# Fitting a minibinder to a BFN domain-containing protein

Let's begin with a phenylalanine. It sits on a short helix near the C-terminal end of our target, a BFN domain-containing protein from an unclassified Candidatus Omnitrophota bacterium, and both helices of a 69-residue minibinder gather around it. Every structure and binding outcome here is computed, and none is measured.

The target, possibly one domain of the protein: MKLTKIYSLIFIPPLAQYVVTLEEADGSRLIPIWIGISEGASIAMVLEGEKFKRPLTHDLTVNLIKALGGSLEKIIISDLKENAYYATLILKQGERSLEIDSRPSDAIALAVRTGAPIFVEEKVLALCPVINKPISEDEVKNFEKEIENLRPEDFFKKLDESPPQEGLE

The starting binder: RRESEKYRTYFNFKDKDGKERVLVVEFDPDSDPEEFAEKLAKALRKIYDKGSKKGALNLYKLVKRILRR

Here is the predicted structure of the unmutated complex.
Amino acid sequence: MKLTKIYSLIFIPPLAQYVVTLEEADGSRLIPIWIGISEGASIAMVLEGEKFKRPLTHDLTVNLIKALGGSLEKIIISDLKENAYYATLILKQGERSLEIDSRPSDAIALAVRTGAPIFVEEKVLALCPVINKPISEDEVKNFEKEIENLRPEDFFKKLDESPPQEGLE
Amino acid sequence: RRESEKYRTYFNFKDKDGKERVLVVEFDPDSDPEEFAEKLAKALRKIYDKGSKKGALNLYKLVKRILRR
């Protein structure tokens, strides 16, 4: 499995959804994962460092783990089946190690709150729509000409297709 | 009640000096595709001007990939 970090969290207004993109820590691959608006907002709050007036569900979850003497060791984006991503939480409780199925959105929301590392399984990297990060100077020059006249059609080809969903095993 | 319903896009990039930076773009929930495109284009130009030309193109390619599937 590969260590990753959050590259971007993108709100897509026409679809009312977020996409969280993970980046390999030492690679050029980007893994975009479609997530729900509430879960994306939960991640966004942590990325901004906003203070909460009340515990949110993800904050409550962290508090429950701690209250039971546990900690979140890591999360793993563990599978991609039929265009749905799946995640696994790895918890420690004393010397016990527990594996809990999770949606990727919830797993990432817990990881950013706890500082737990985010991993992606190799089989997921092999199956996902990976975007190469290396860019030629010719691509930059062409982009330089395009950037001043960008239009919606430069981003949106079809908006009537349903995005991939999260899975839970 | 839900008066804080501006939604934000976050993008990490490195500037000319190699320093990690975060670009934040706010959207209303009902932003139309034209408004989204205009705000994103402005964000891409800002990243480009700060010396991260490849960072701006990476974000552009990512968004196109996400939306064009």

That phenylalanine is the target's Phe155. Elsewhere, the binder's first strand pairs with the target strand carrying Tyr7 and Leu9. Each variant edits the running best, which is initially the starting binder.

## 1. Y10N, P29R, P33I

With Y10N, P29R and P33I, the binder is predicted to hold the target about as tightly as before, so we keep the start. On the first strand, Asn10 trades tyrosine's contact with target Leu47 for a hydrogen bond to target Glu48. Its backbone still pairs with target Leu9, which may explain the tolerance. The binder's loop residue Arg29 reaches target Ile37, and its Ile33 keeps proline's partners.

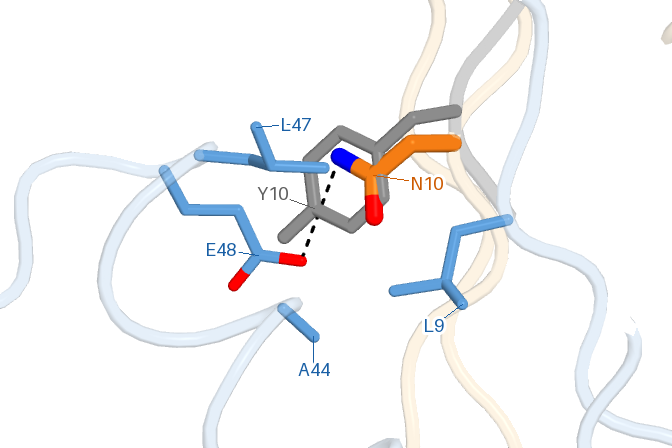
Y10N beside target Leu9, Ala44, Leu47 and Glu48, with the old side chain gray, the new one orange and target residues blue. These views use one predicted model apiece and draw its polar contacts as dashes; some don't hold up in repeat predictions, and the text doesn't count them.

## 2. F36W, Y60V, K64I

The modelled interaction between the target and the F36W, Y60V, K64I variant suffers, and we set it aside. In the binder's first helix, Trp36 adds a hydrogen bond to the backbone of target Phe11; in the second, Ile64 reaches target Leu159. But where binder Tyr60 spanned target Phe143, Leu150 and Phe155 and hydrogen-bonded to Glu146, valine touches only Phe143. That lost coverage is a plausible cause, though tryptophan's bulk could contribute.

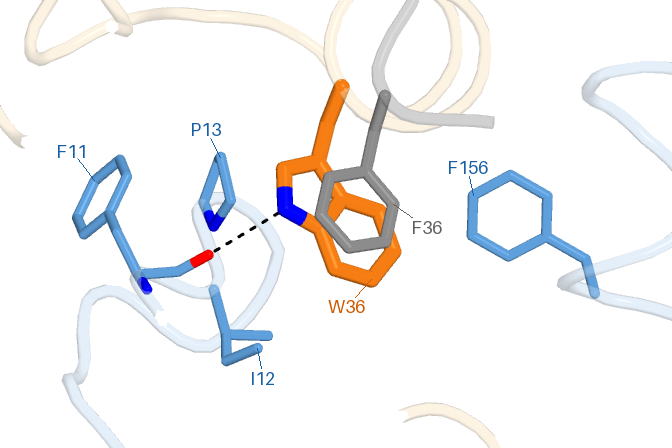
F36W with target Phe11, Ile12, Pro13 and Phe156.

## 3. F27V, R65E, R69L

The sequence containing F27V, R65E and R69L is expected to bind with much the same tightness, and the start stays. Binder Val27 still meets target Phe11 and Pro13. Binder Glu65, despite the reversed charge, still lies against target Pro129 and Ile131. The binder's last residue exchanges a hydrogen bond to the backbone of target Ser162 for contact with Phe155.

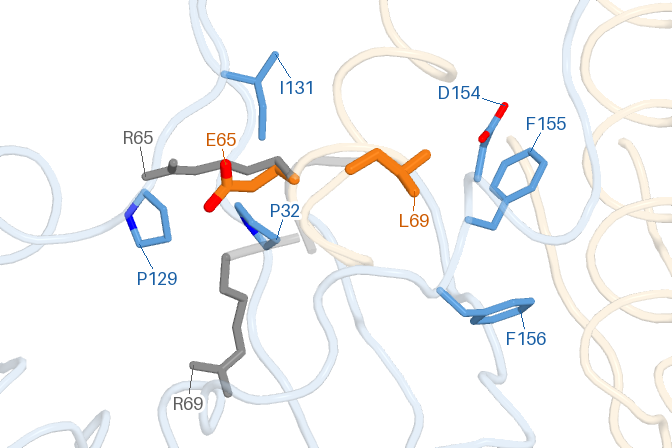
R69L and R65E, with the old binder laid onto the new pose, near target Pro129, Ile131 and Phe155.

## 4. L44I, R68S

For L44I and R68S, predicted binding is about level with the running best, so neither stays. From the first helix, Ile44 adds target Phe143 and Leu150 to leucine's contact with Phe155. Binder Ser68 gives up arginine's packing and its hydrogen bond to the backbone of target Glu153. Gain and loss may cancel, or both may matter little.

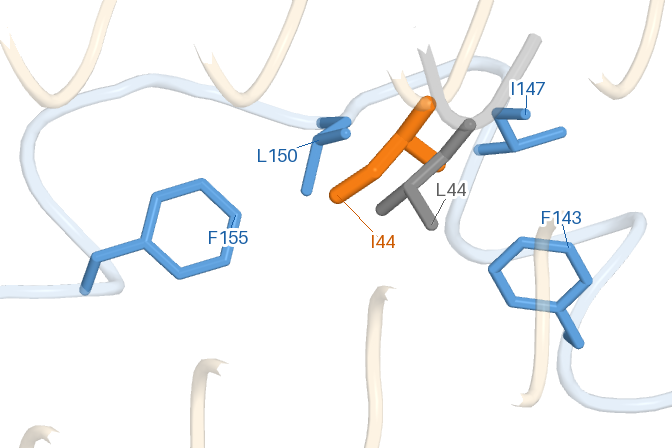
L44I among target Phe143, Ile147, Leu150 and Phe155.

## 5. R8K, F11I

The interaction with the R8K, F11I variant is predicted to benefit, and it becomes the running best. Both edits lie on the first strand. Lys8 keeps the salt bridge to target Glu48 but drops the one to Glu50. Ile11, like the phenylalanine before it, only grazes target Tyr7 and Ser8. Binder Leu62 picks up target Pro32, but these contacts don't really explain the gain.

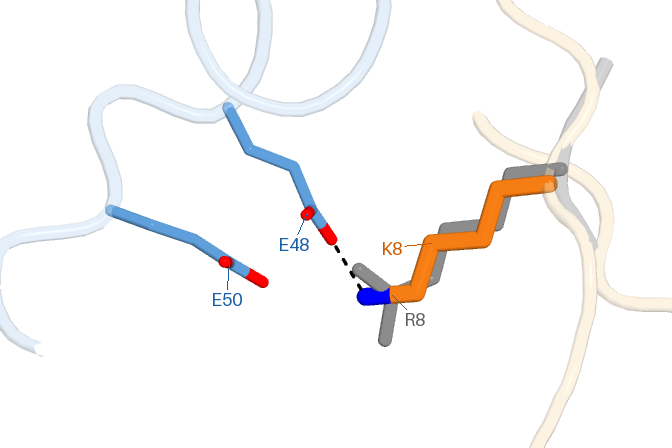
R8K with target Glu48 and Glu50.

## 6. Y10F, A37L

The sequence containing Y10F and A37L binds about as tightly in the model, and variant 5 remains the running best. Removing the hydroxyl at binder position 10 removes a hydrogen bond to target Glu48, while the ring stays against Leu9, Ala44 and Leu47. In the binder's first helix, Leu37 extends to target Phe156 without evident reward.

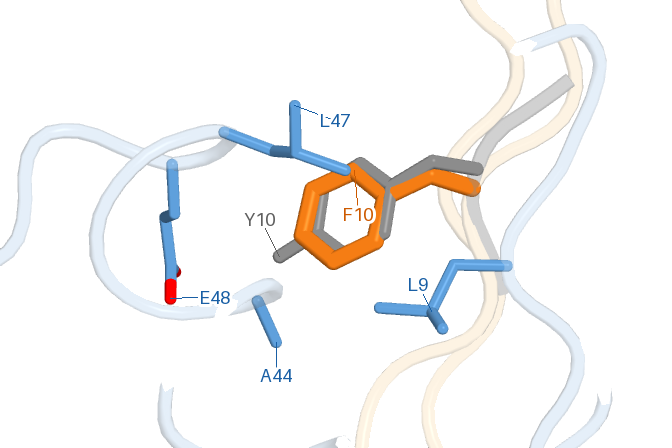
Y10F against target Leu9, Ala44, Leu47 and Glu48.

## 7. Y7M, Y10F, P33L

With Y7M, Y10F and P33L, the binder is predicted to grip more tightly, and all three edits carry forward. Flexible Met7 reaches target Tyr18 as well as Phe11 and Ile37. Binder Phe10 behaves as in variant 6. Leu33, early in the binder's first helix, adds target Leu159 to Pro14 and Phe156. Broader nonpolar contact may be what helps, but we can't credit any one edit.

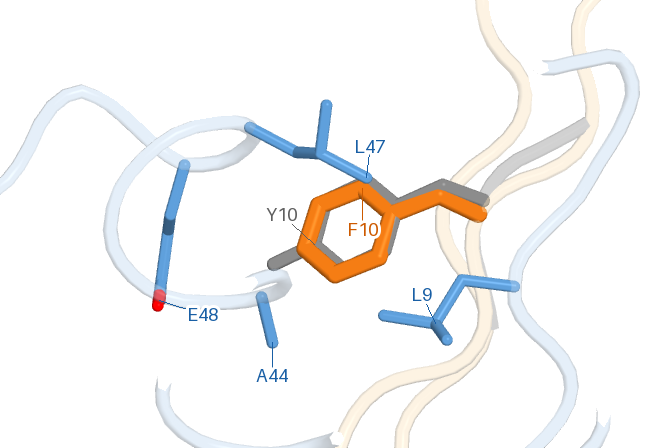
Y10F in this variant, with target Leu9, Ala44, Leu47 and Glu48.

## 8. E5A, T9I

The computed interaction with the E5A, T9I variant suffers badly, so we keep variant 7. Binder position 5, in a loop, has no lasting target contact either way. On the strand, Thr9 was hydrogen-bonding to the backbone of target Phe11. Isoleucine still touches target Ile10, but it has no hydroxyl to offer. That missing bond is the likelier explanation.

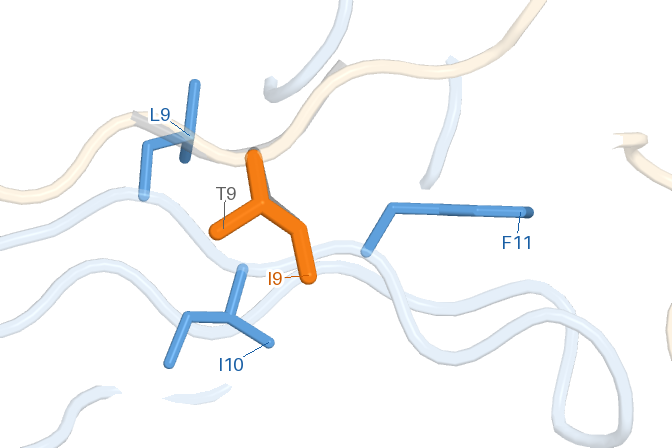
T9I beside target Leu9, Ile10 and Phe11.

## 9. M7V, A56V, I66A

The sequence containing M7V, A56V and I66A is predicted to bind far more loosely, and we drop it. Binder Val7 keeps target Phe11 but falls short of Tyr18 and Ile37. In the second helix, Ala66 keeps target Trp34 but loses Val19, while Val56 meets target Phe143 as alanine did. Shortening these nonpolar side chains probably leaves gaps, though crowding by Val56 is possible too.

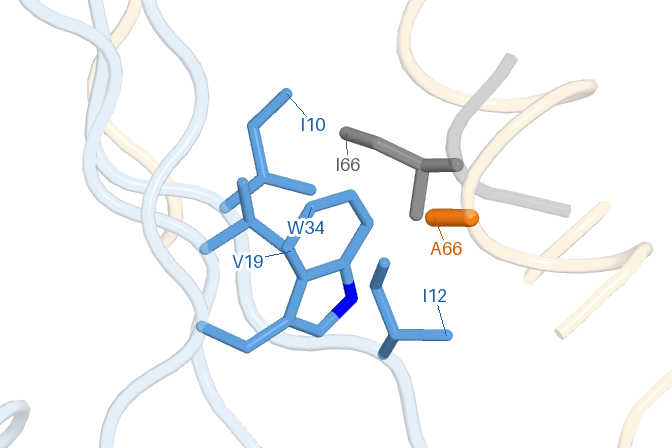
I66A facing target Ile10, Ile12, Val19 and Trp34.

## 10. T9S, A41I, K53A

For T9S, A41I and K53A, the prediction is tighter binding, giving us a new running best. Binder Ser9 preserves the hydrogen bond to the backbone of target Phe11, consistent with our reading of variant 8. From the first helix, Ile41 covers target Arg151 and Pro152 in addition to Leu150 and Phe155. Binder Ala53 surrenders a salt bridge to target Glu144. The fuller packing at position 41 may outweigh that loss, although no variant isolates it.

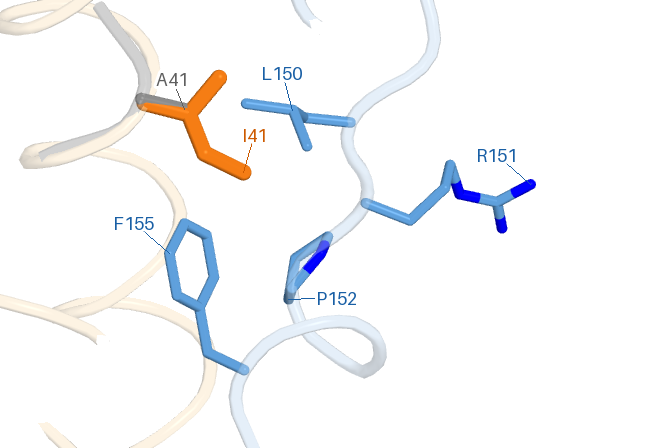
A41I against target Leu150, Arg151, Pro152 and Phe155.

## 11. R45K, K64L, R68K

The interaction with the R45K, K64L, R68K variant is essentially unaffected in the model, so variant 10 stands. Binder Lys45 stays against target Ile147 and Glu148 but loses arginine's hydrogen bonds to their backbone, which therefore look dispensable. Binder Leu64 touches target Phe155 as lysine did, and position 68 remains at the fringe.

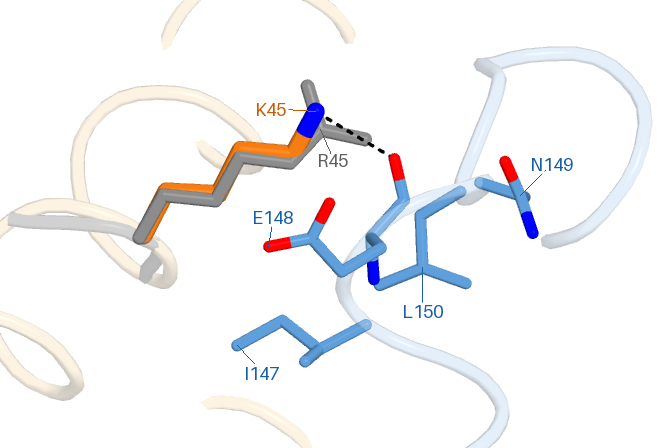
R45K alongside target Ile147, Glu148, Asn149 and Leu150.

## 12. K54R, R65A

The sequence containing K54R and R65A is expected to bind about as well, and neither edit is kept. Both lie in the second helix. Arg54 exchanges contact with target Val140 for a salt bridge to Glu137. Ala65 loses the hydrogen bonds to the backbone of target Pro129 and Val130, retaining only Ile131. As variant 3 suggested, arginine seems optional here.

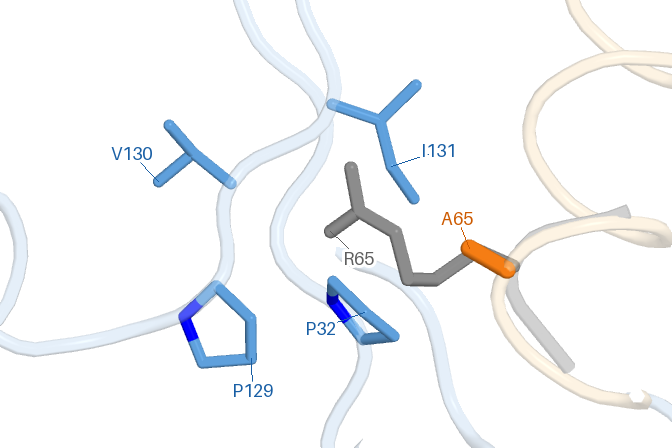
R65A near target Pro32, Pro129, Val130 and Ile131.

## 13. E34D, R45K, L62R

With E34D, R45K and L62R, predicted binding is much looser, and we discard the variant. Binder Asp34 still touches target Pro152, and R45K was tolerated in variant 11, so suspicion falls on binder position 62. Leucine there nestles among target Tyr7, Thr21 and Ile131. Arginine leaves the last two, reaching Leu30 and forming a salt bridge with Glu23. That pairing apparently can't pay for bringing a charge into a largely nonpolar pocket.

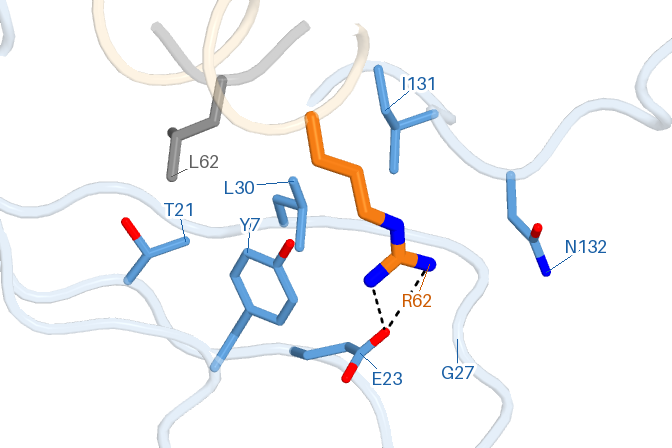
L62R with target Tyr7, Thr21, Glu23, Leu30 and Ile131.

## 14. N58D, R65E

The predicted interaction with the N58D, R65E variant hardly changes, and the running best stays. In the second helix, Asp58 adds a salt bridge to target Lys133. Glu65 keeps target Ile131 but loses arginine's hydrogen bonds to the neighbouring backbone. Again, an added charge pair brings no net gain.

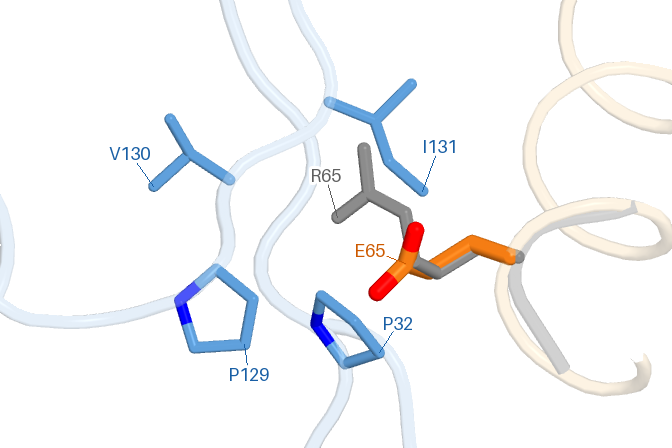
R65E near target Pro32, Pro129, Val130 and Ile131.

## 15. L62V, L67V, R68K

The sequence containing L62V, L67V and R68K has roughly unchanged computed tightness, so we don't adopt it. Binder Val62 loses target Thr21 but retains Tyr7 and Ile131. Binder Val67 keeps target Phe155 while losing Phe156, and Lys68 only skims the surface. Set beside variant 13, this suggests that nonpolar character matters more than exact size at position 62.

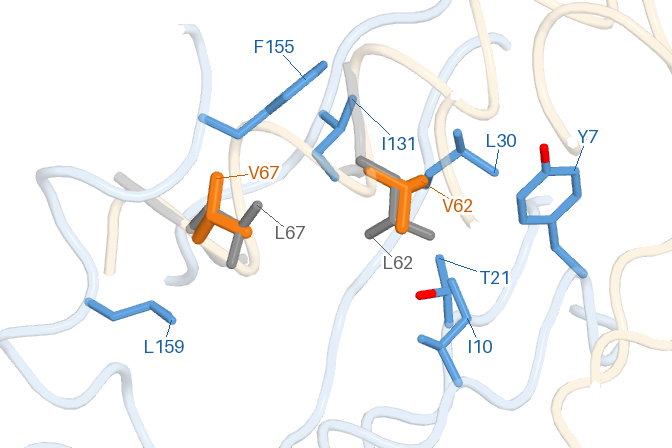
L62V and L67V with target Tyr7, Thr21, Ile131 and Phe155.

## 16. K8H, E20V, E38D

For K8H, E20V and E38D, the model gives binding much like that of the running best, which we keep. Binder His8 replaces the salt bridge to target Glu48 with a hydrogen bond. Val20, on the second strand, loses the salt bridge to target Lys5, and binder Asp38 stays against target Pro152. Neither bridge appears essential.

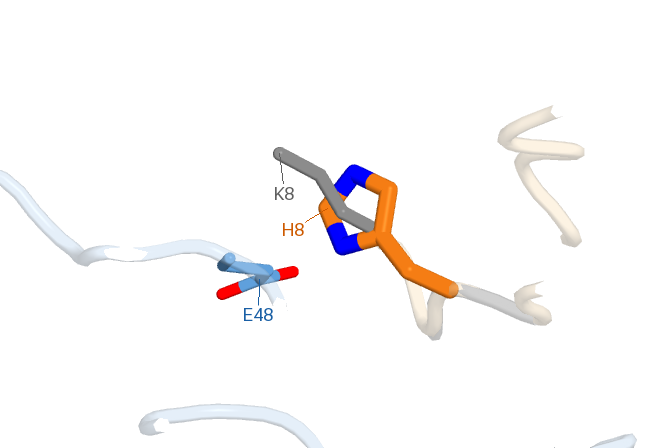
K8H beside target Glu48.

## What this target wants

The overall best is variant 10, carrying Y7M, R8K, T9S, Y10F, F11I, P33L, A41I and K53A. It is predicted to bind far better than the start, with a confidently modelled interface.

Its sequence: RRESEKMKSFINFKDKDGKERVLVVEFDPDSDLEEFAEKLIKALRKIYDKGSAKGALNLYKLVKRILRR

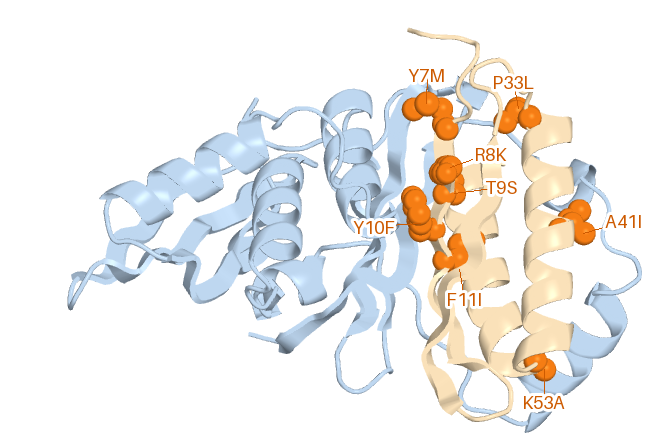
The final complex, with the target pale blue, the binder pale orange and side chains that differ from the start as orange spheres.

Since the edits came in groups, our lessons are inferences. Along the first strand, the predictions favor backbone pairing from binder positions 10 and 12 to target Leu9 and Tyr7. They favor a small hydroxyl side chain at binder position 9, bonding to the backbone of target Phe11, and a long nonpolar one at position 7, reaching target Tyr18 and Ile37.

On the helices, they favor nonpolar coverage: binder Leu33 against target Pro14 and Phe156, and binder Ile41 and aromatic Tyr60 around target Leu150 and Phe155. Leucine or valine suits binder position 62, against target Tyr7 and Ile131, and isoleucine suits position 66, against target Val19. Binder positions 45, 65 and 68 look permissive, and extra salt bridges bring no clear predicted benefit.

The changes to avoid, as far as these predictions go, are removing the hydroxyl at binder position 9, putting a charge at 62, and cutting 7, 60 or 66 down to short side chains.